# Side-chain swaps in a minibinder against a phage terminase small subunit

The target was the P27 family phage terminase small subunit from Lactococcus lactis.

Target sequence: MNQENSVKNNVKKSGNVKSSEANALSKELLSLIDKNSPSELEKVYRYCSLVSNFENLSKAIDKAGVMILVSSGENEIKKPHPAIAEKVKVNAALIKLDEFFEEKRTSKPKNSGEKDWSKFTK

Starting binder sequence: MSEEERDRENDRYLRLYAAMSVESSEEEQREVVEVFSDVPDLARRMARFLREEKERRERERAQ

Co-folded model of the target and the binder:
């Protein structure tokens, strides 16, 4: 009964592969943070939002191409698609968040045991 | 994806941006750098990659 409900929920939610990947990403990132920390929760939300934005920018380029025509008076000129620059900026924001999450991955709980010293100060 | 992988991906995009822009007018090239002006590190990289691409194409023409 419990496993069937879990399977039904997954099947009923969406056929969208991107939604399933977003759920897996958020689950991984949530496992790295202090879930009682609002600021760490916000980092997970923001990270997943930025990844989704990056994917949407990629789709825009897939539709329009890496170069677009822009009117300049009576002339048309080719310019790089503006989504390319936006993707670079989104990656820069993700890089800052990656620093936080990579520190969590490599500094797993043995360092958070520093609060065990509080047992001596009771 | 690691911070290093994203940074390498950004450098690839900026070099692509430079390659697409190096044949444009000098005014358009300045505009490309200004696109990144709100992130100074990216603007510096963009200007550098444009310079490097111009130099690379000059070397190819000289050979």
């Amino acid at each position: 009964m419990n496993q069937e409900n879990s399977v039904k929920n997954n099947v009923k939610k969406s056929g969208n592969v991107k939604s399933s990947e977003a759920n897996a990403l958020s689950k991984e990132l949530l496992s790295l943070i202090d879930k009682n920390s609002p600021s760490e929760l916000e980092k997970v939300y923001r990270y997943c939002s930025l990844v989704s934005n990056f994917e949407n920018l990629s789709k825009a380029i897939d539709k329009a191409g890496v170069m677009i025509l822009v009117s300049s008076g009576e002339n048309e000129i080719k310019k790089p698609h503006p989504a390319i620059a936006e993707k670079v900026k989104v990656n820069a924001a993700l890089i800052k968040l990656d620093e936080f999450f990579e520190e969590k991955r490599t500094s797993k709980p043995k360092n958070s045991g520093e609060k065990d010293w509080s047992k001596f100060t009771k | 994806m690691s911070e290093e992988e994203r940074d390498r991906e950004n450098d690839r995009y900026l070099r692509l941006y430079a390659a697409m822009s190096v044949e444009s007018s000098e005014e358009e090239q300045r505009e490309v750098v200004e696109v990144f002006s709100d992130v100074p590190d990216l603007a510096r990289r963009m200007a550098r990659f444009l310079r490097e691409e111009k130099e690379r194409r000059e070397r190819e023409r000289a050979q």

All structures and binding effects described here were predicted by computation, and none was measured.

## Y13R

The first swap put arginine in place of Y13, in the binder's first helix. The tyrosine hydrogen-bonded to target K87 and lay against target V88.

Computed binding went down sharply, and the variant had no reliable placement on the target. Arginine probably made a poor substitute on two counts: it lacked a ring to cover the valine, and it brought positive charge toward a lysine.

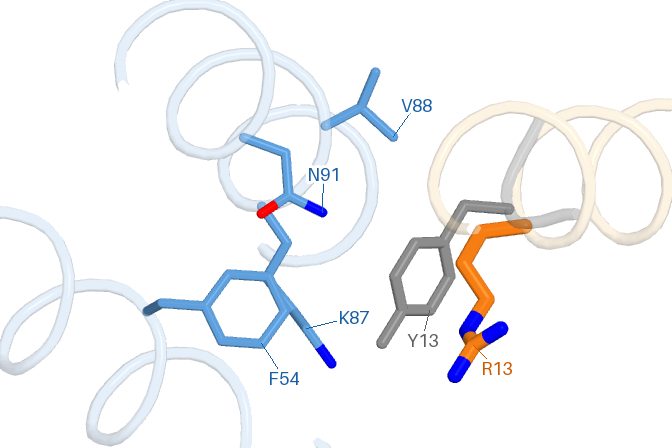
Y13R overlaid on the earlier pose near target F54, K87, V88 and N91, with the old side chain gray, the new one orange and target residues blue. Throughout, dashed lines are the polar contacts of just the one model drawn; a bond that most other predictions lack is treated as absent in the text.

## V39W

Binder V39, in the loop between the second and third helices, only grazed target K89. This variant replaced it with tryptophan.

It ranked far lower than the starting design, with no dependable binding mode. The large, rigid indole may have needed more room than the loop could offer beside the lysine.

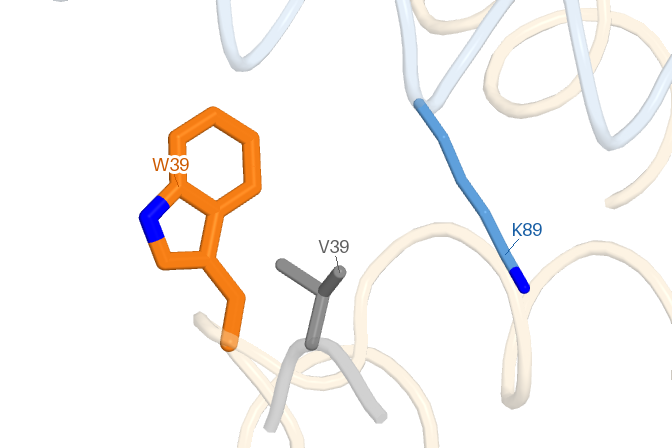
V39W overlaid on the earlier pose, beside target K89.

## L14K

Lysine replaced L14, a residue of the binder's first helix that made marginal contact with target V88.

The swap was expected to reduce affinity greatly, and the prediction did not settle on a complex. So slight a contact hardly explained the loss. Possibly the leucine supported the binder's own packing, or the new charge was unwelcome near target K87 and K89.

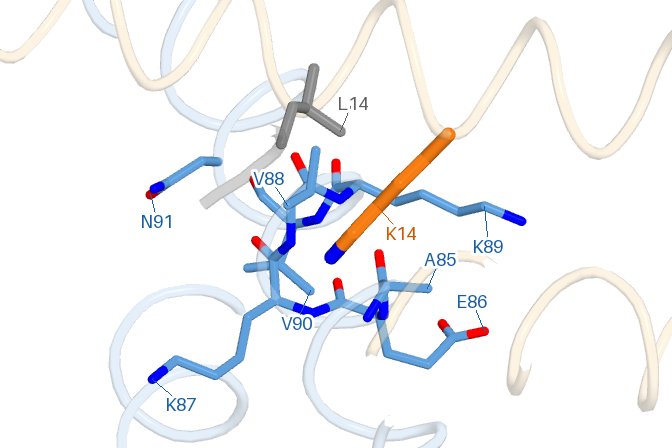
L14K overlaid on the earlier pose, with target residues A85 through N91.

## R6S

R6, early in the binder's first helix, hydrogen-bonded to target N91 and rested against target L94 and I95. It was exchanged for serine.

The variant ranked far lower, and its position on the target was uncertain. Arginine offers a long stretch of carbon atoms tipped with hydrogen-bond donors, which suits a surface mixing polar and nonpolar groups. Serine was probably too short to serve either kind.

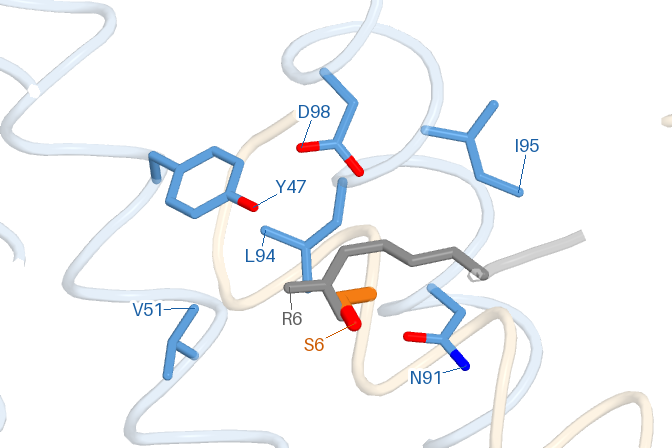
R6S overlaid on the earlier pose, among target Y47, V51, N91, L94, I95 and D98.

## F36I

In the binder's second helix, F36 sat against target A85, V88 and K89. Isoleucine took its place.

Computed binding went down steeply. The binder shifted, I36 only brushed target V88, and binder V39 picked up a contact with target A92, evidently too little to compensate. Although isoleucine was also hydrophobic, it apparently could not span the three residues that the flat ring had covered.

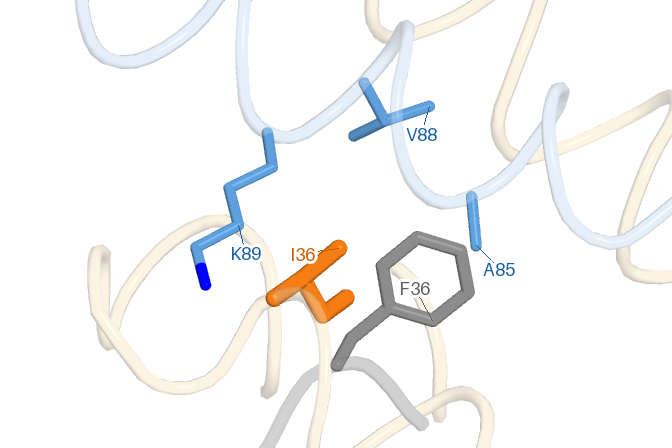
F36I with target A85, V88 and K89.

## F36N

The same ring, lying across target A85, V88 and K89, was next exchanged for asparagine.

A large reduction in affinity was expected, and no trustworthy arrangement of the two chains emerged. A small polar amide was probably ill suited to a patch formed by alanine, valine and the carbon stem of a lysine.

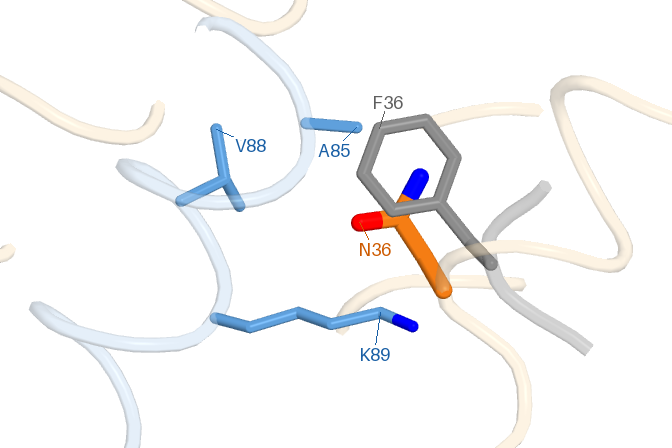
F36N with target A85, V88 and K89.

## R6D

Aspartate replaced binder R6, whose partners on the target were N91, L94 and I95.

This variant ranked far below the starting design and could not be placed with any certainty. Like serine, aspartate lacked arginine's reach. It also put negative charge near target D98, which may have added repulsion.

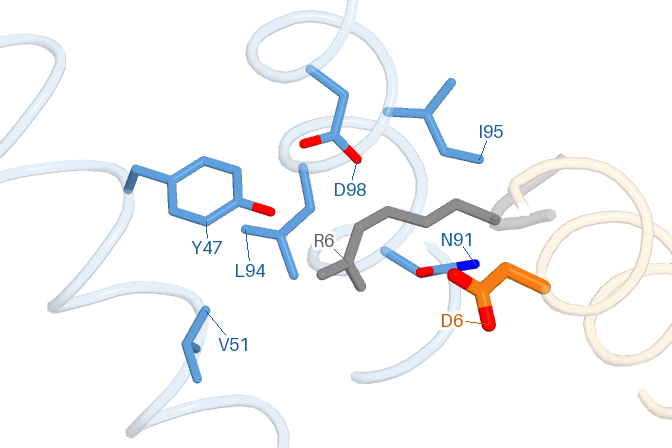
R6D among target Y47, V51, N91, L94, I95 and D98.

## L42D

L42, in the binder's third helix, made nonpolar contact with target V88 and K89. The swap introduced aspartate.

Computed binding went far down, leaving no well-defined complex. Aspartate can pair with lysine, but here it would probably have had to shed water against the valine, a costly step for a charged group. The binder's own helix packing may also have suffered.

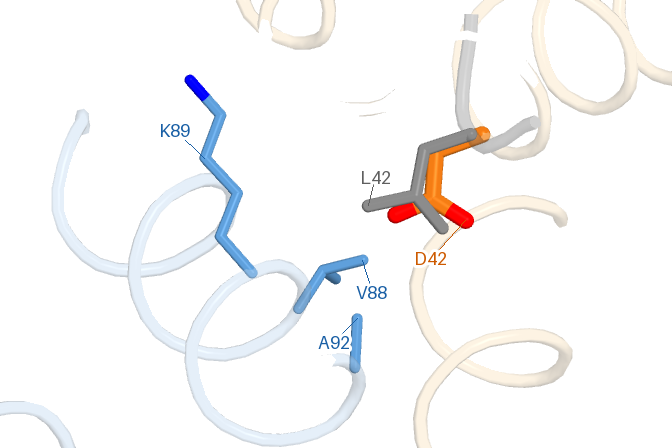
L42D overlaid on the earlier pose, near target V88, K89 and A92.

## N10F

N10, in the binder's first helix, hydrogen-bonded to the backbone of target V88 and to target N91, and fitted closely against both. It became phenylalanine.

The swap was expected to reduce affinity severely, and the binder found no convincing seat. The ring could form neither hydrogen bond and was probably too large for the space the amide had filled.

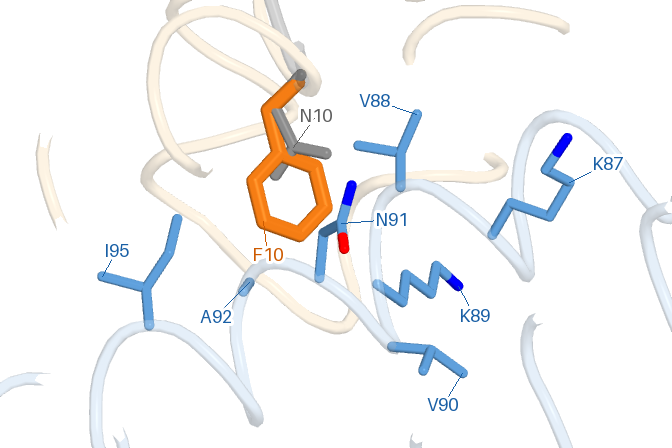
N10F overlaid on the earlier pose, with target K87 through A92 and I95.

## F36R

Arginine was tried in place of binder F36, the ring covering target A85, V88 and K89.

The variant ranked far lower, again without a credible binding geometry. Arginine had the length but presumably not the broad nonpolar face, and its charge would have approached that of target K89.

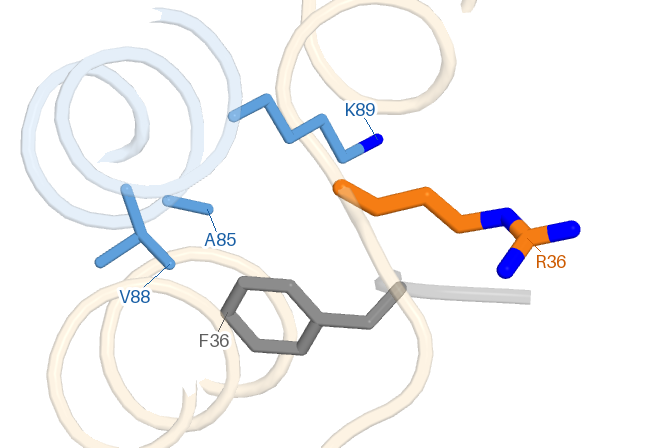
F36R overlaid on the earlier pose, with target A85, V88 and K89.

## S21T

S21, toward the end of the binder's first helix, had no consistent contact with the target. Threonine added a methyl group there.

Computed binding went up. T21 lay against target P80, and the binder's position shifted. The methyl probably supplied a nonpolar surface for the proline ring while preserving the hydroxyl, though the shift may also have contributed. This variant became the best design so far, and the swaps that followed were made on it.

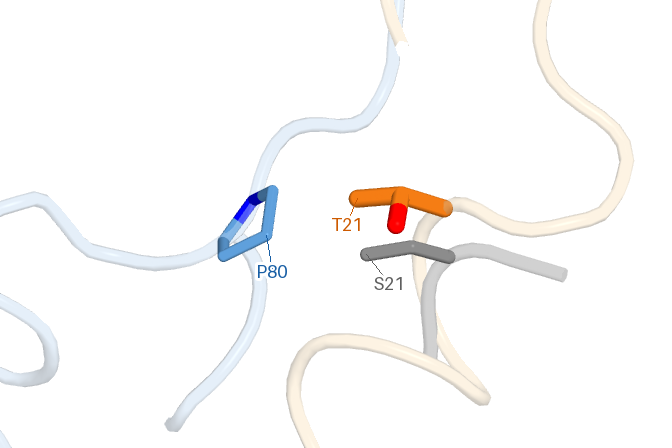
S21T beside target P80.

## N10D

Aspartate replaced binder N10, which still nestled against target V88 and N91, hydrogen-bonding to the backbone of the first and to the second.

The variant ranked far lower than the best design so far, and its placement was unreliable. Since aspartate nearly matches asparagine in shape, bulk was an unlikely cause. Unlike asparagine, neither it nor phenylalanine had a side-chain donor, which suggested that the amide NH2 was important, probably as a partner for the backbone carbonyl of target V88.

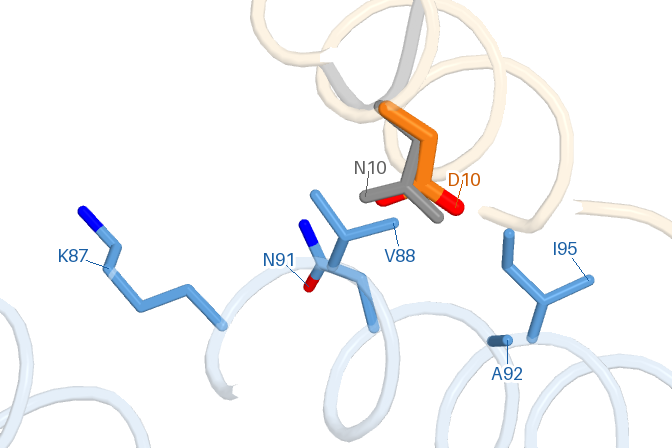
N10D overlaid on the earlier pose, with target K87, V88, N91, A92 and I95.

## D38E

D38, in the binder loop after the second helix, formed a salt bridge with target K89. Glutamate kept the charge and added one methylene.

Affinity was expected to be much reduced. The salt bridge disappeared, E38 made only faint contact with target L30 and L41, away from its former partner, and binder L42 lost touch with target K89. The contacts did not explain why so small a swap changed so much, although aspartate may have helped set the loop's shape.

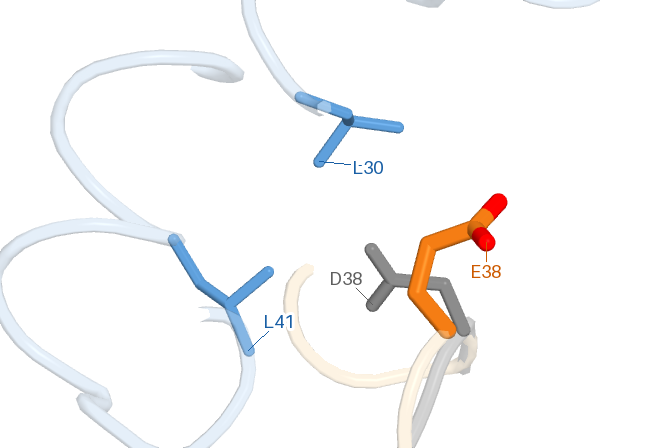
D38E with target L30 and L41, the earlier binder overlaid on the new pose.

## R6D in the S21T design

Aspartate was again substituted for binder R6. In this background the arginine touched target N91, L94 and I95, hydrogen-bonded to N91, and also formed a salt bridge with target D98.

Computed binding went down heavily, with no clear docking arrangement. The swap would have turned an attractive charge pair into a repulsive one. Because neutral serine had also fared poorly, the loss of the long side chain probably mattered as well.

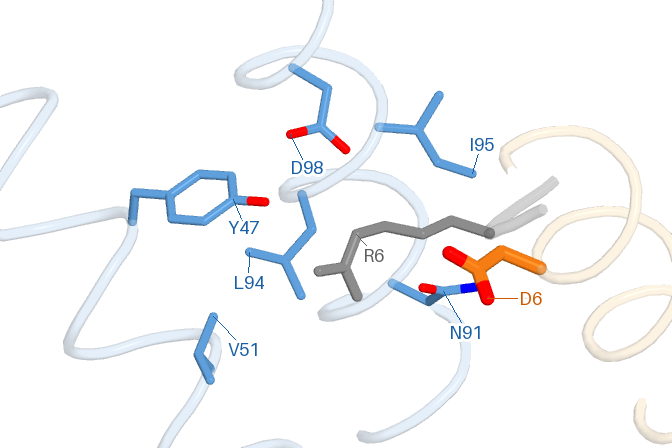
R6D in the S21T design, among target Y47, V51, N91, L94, I95 and D98.

## F36M

Methionine replaced binder F36, which remained in contact with target A85, V88 and K89.

The variant ranked far below the best design so far, and the model left its position in doubt. Even a long, flexible, nonpolar chain could not stand in. Together with isoleucine, asparagine and arginine, it pointed to a need for the ring's breadth and rigidity.

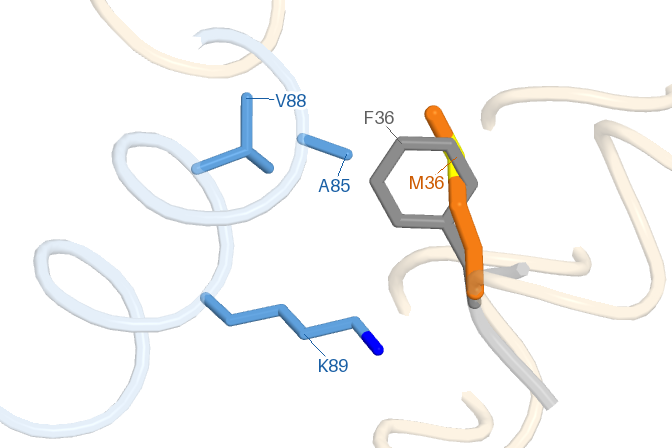
F36M overlaid on the earlier pose, with target A85, V88 and K89.

## L14R

Binder L14, still only just within reach of target V88, was changed to arginine.

The swap was expected to reduce affinity substantially and yielded no dependable complex. It echoed the lysine variant, suggesting that this position disfavored positive charge or needed a hydrophobic residue. The sparse contacts could not distinguish the two explanations.

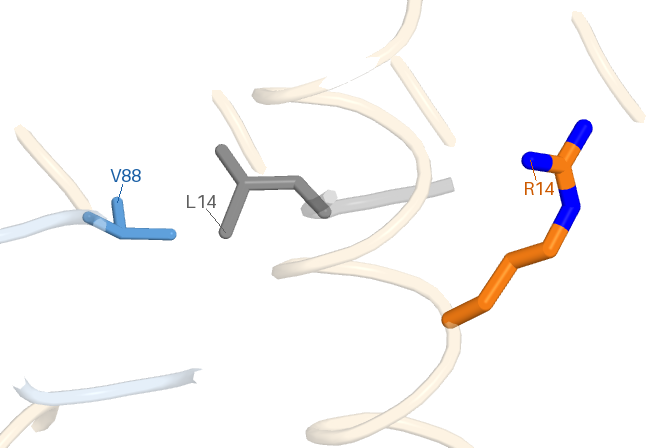
L14R overlaid on the earlier pose, beside target V88.

## V39I

In the best design so far, the binder's loop residue V39 made no lasting contact with the target. Isoleucine lengthened it by one carbon.

This swap was expected to enhance affinity, and it was kept. I39 rested against target K89, probably along the nonpolar part of the lysine. The small extension seemed to close a gap while retaining valine's branched shape, where tryptophan had apparently been too bulky.

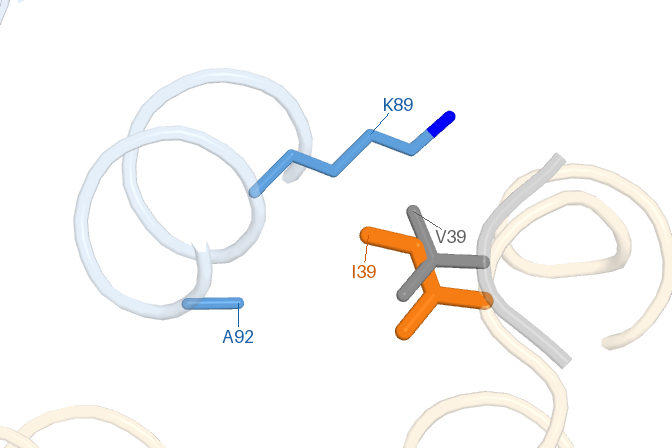
V39I with target K89 and A92.

## S21T/V39I

The best design overall carried S21T/V39I. It ranked far higher than the starting design, and its interface was predicted with confidence.

Final binder sequence: MSEEERDRENDRYLRLYAAMTVESSEEEQREVVEVFSDIPDLARRMARFLREEKERRERERAQ

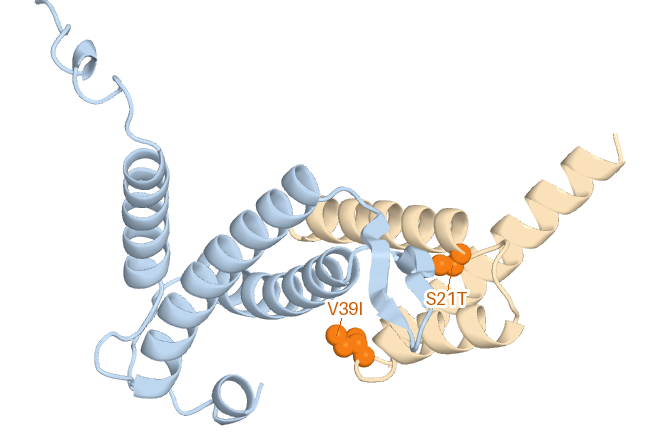
The whole final complex, with the target pale blue, the binder pale orange and the side chains that differ from the start as orange spheres.

## What the predictions favored

The modelled interface centered on the target helix running through I84 to D98. Target V88 was its hub, touched by binder N10, Y13, L14, F36 and L42. Around it the predictions favored tyrosine at binder position 13, phenylalanine at 36 and leucines at 14 and 42. Polar recognition called for an amide at binder position 10, bonding to the target's V88 backbone and N91. It also called for a long, positive arginine at 6, which in the final design lay along target L94 and I95, hydrogen-bonded to target Y47 and N91, and paired with target D98.

Target K89 was best met by aspartate at binder position 38 and a modest branched hydrophobe at 39, alongside a backbone hydrogen bond from binder V35. Target P80 favored threonine over serine at binder position 21. Binder Y17 and M20 also covered that proline, but neither was varied.

The predictions disfavored new positive charges at binder positions 13, 14 and 36, aspartate at 6, 10 and 42, large rings at 10 and 39, and shortening at 6. Even conservative swaps such as D38E and F36M cost much computed binding. Both gains came from adding a single carbon where a side chain had fallen just short of the target.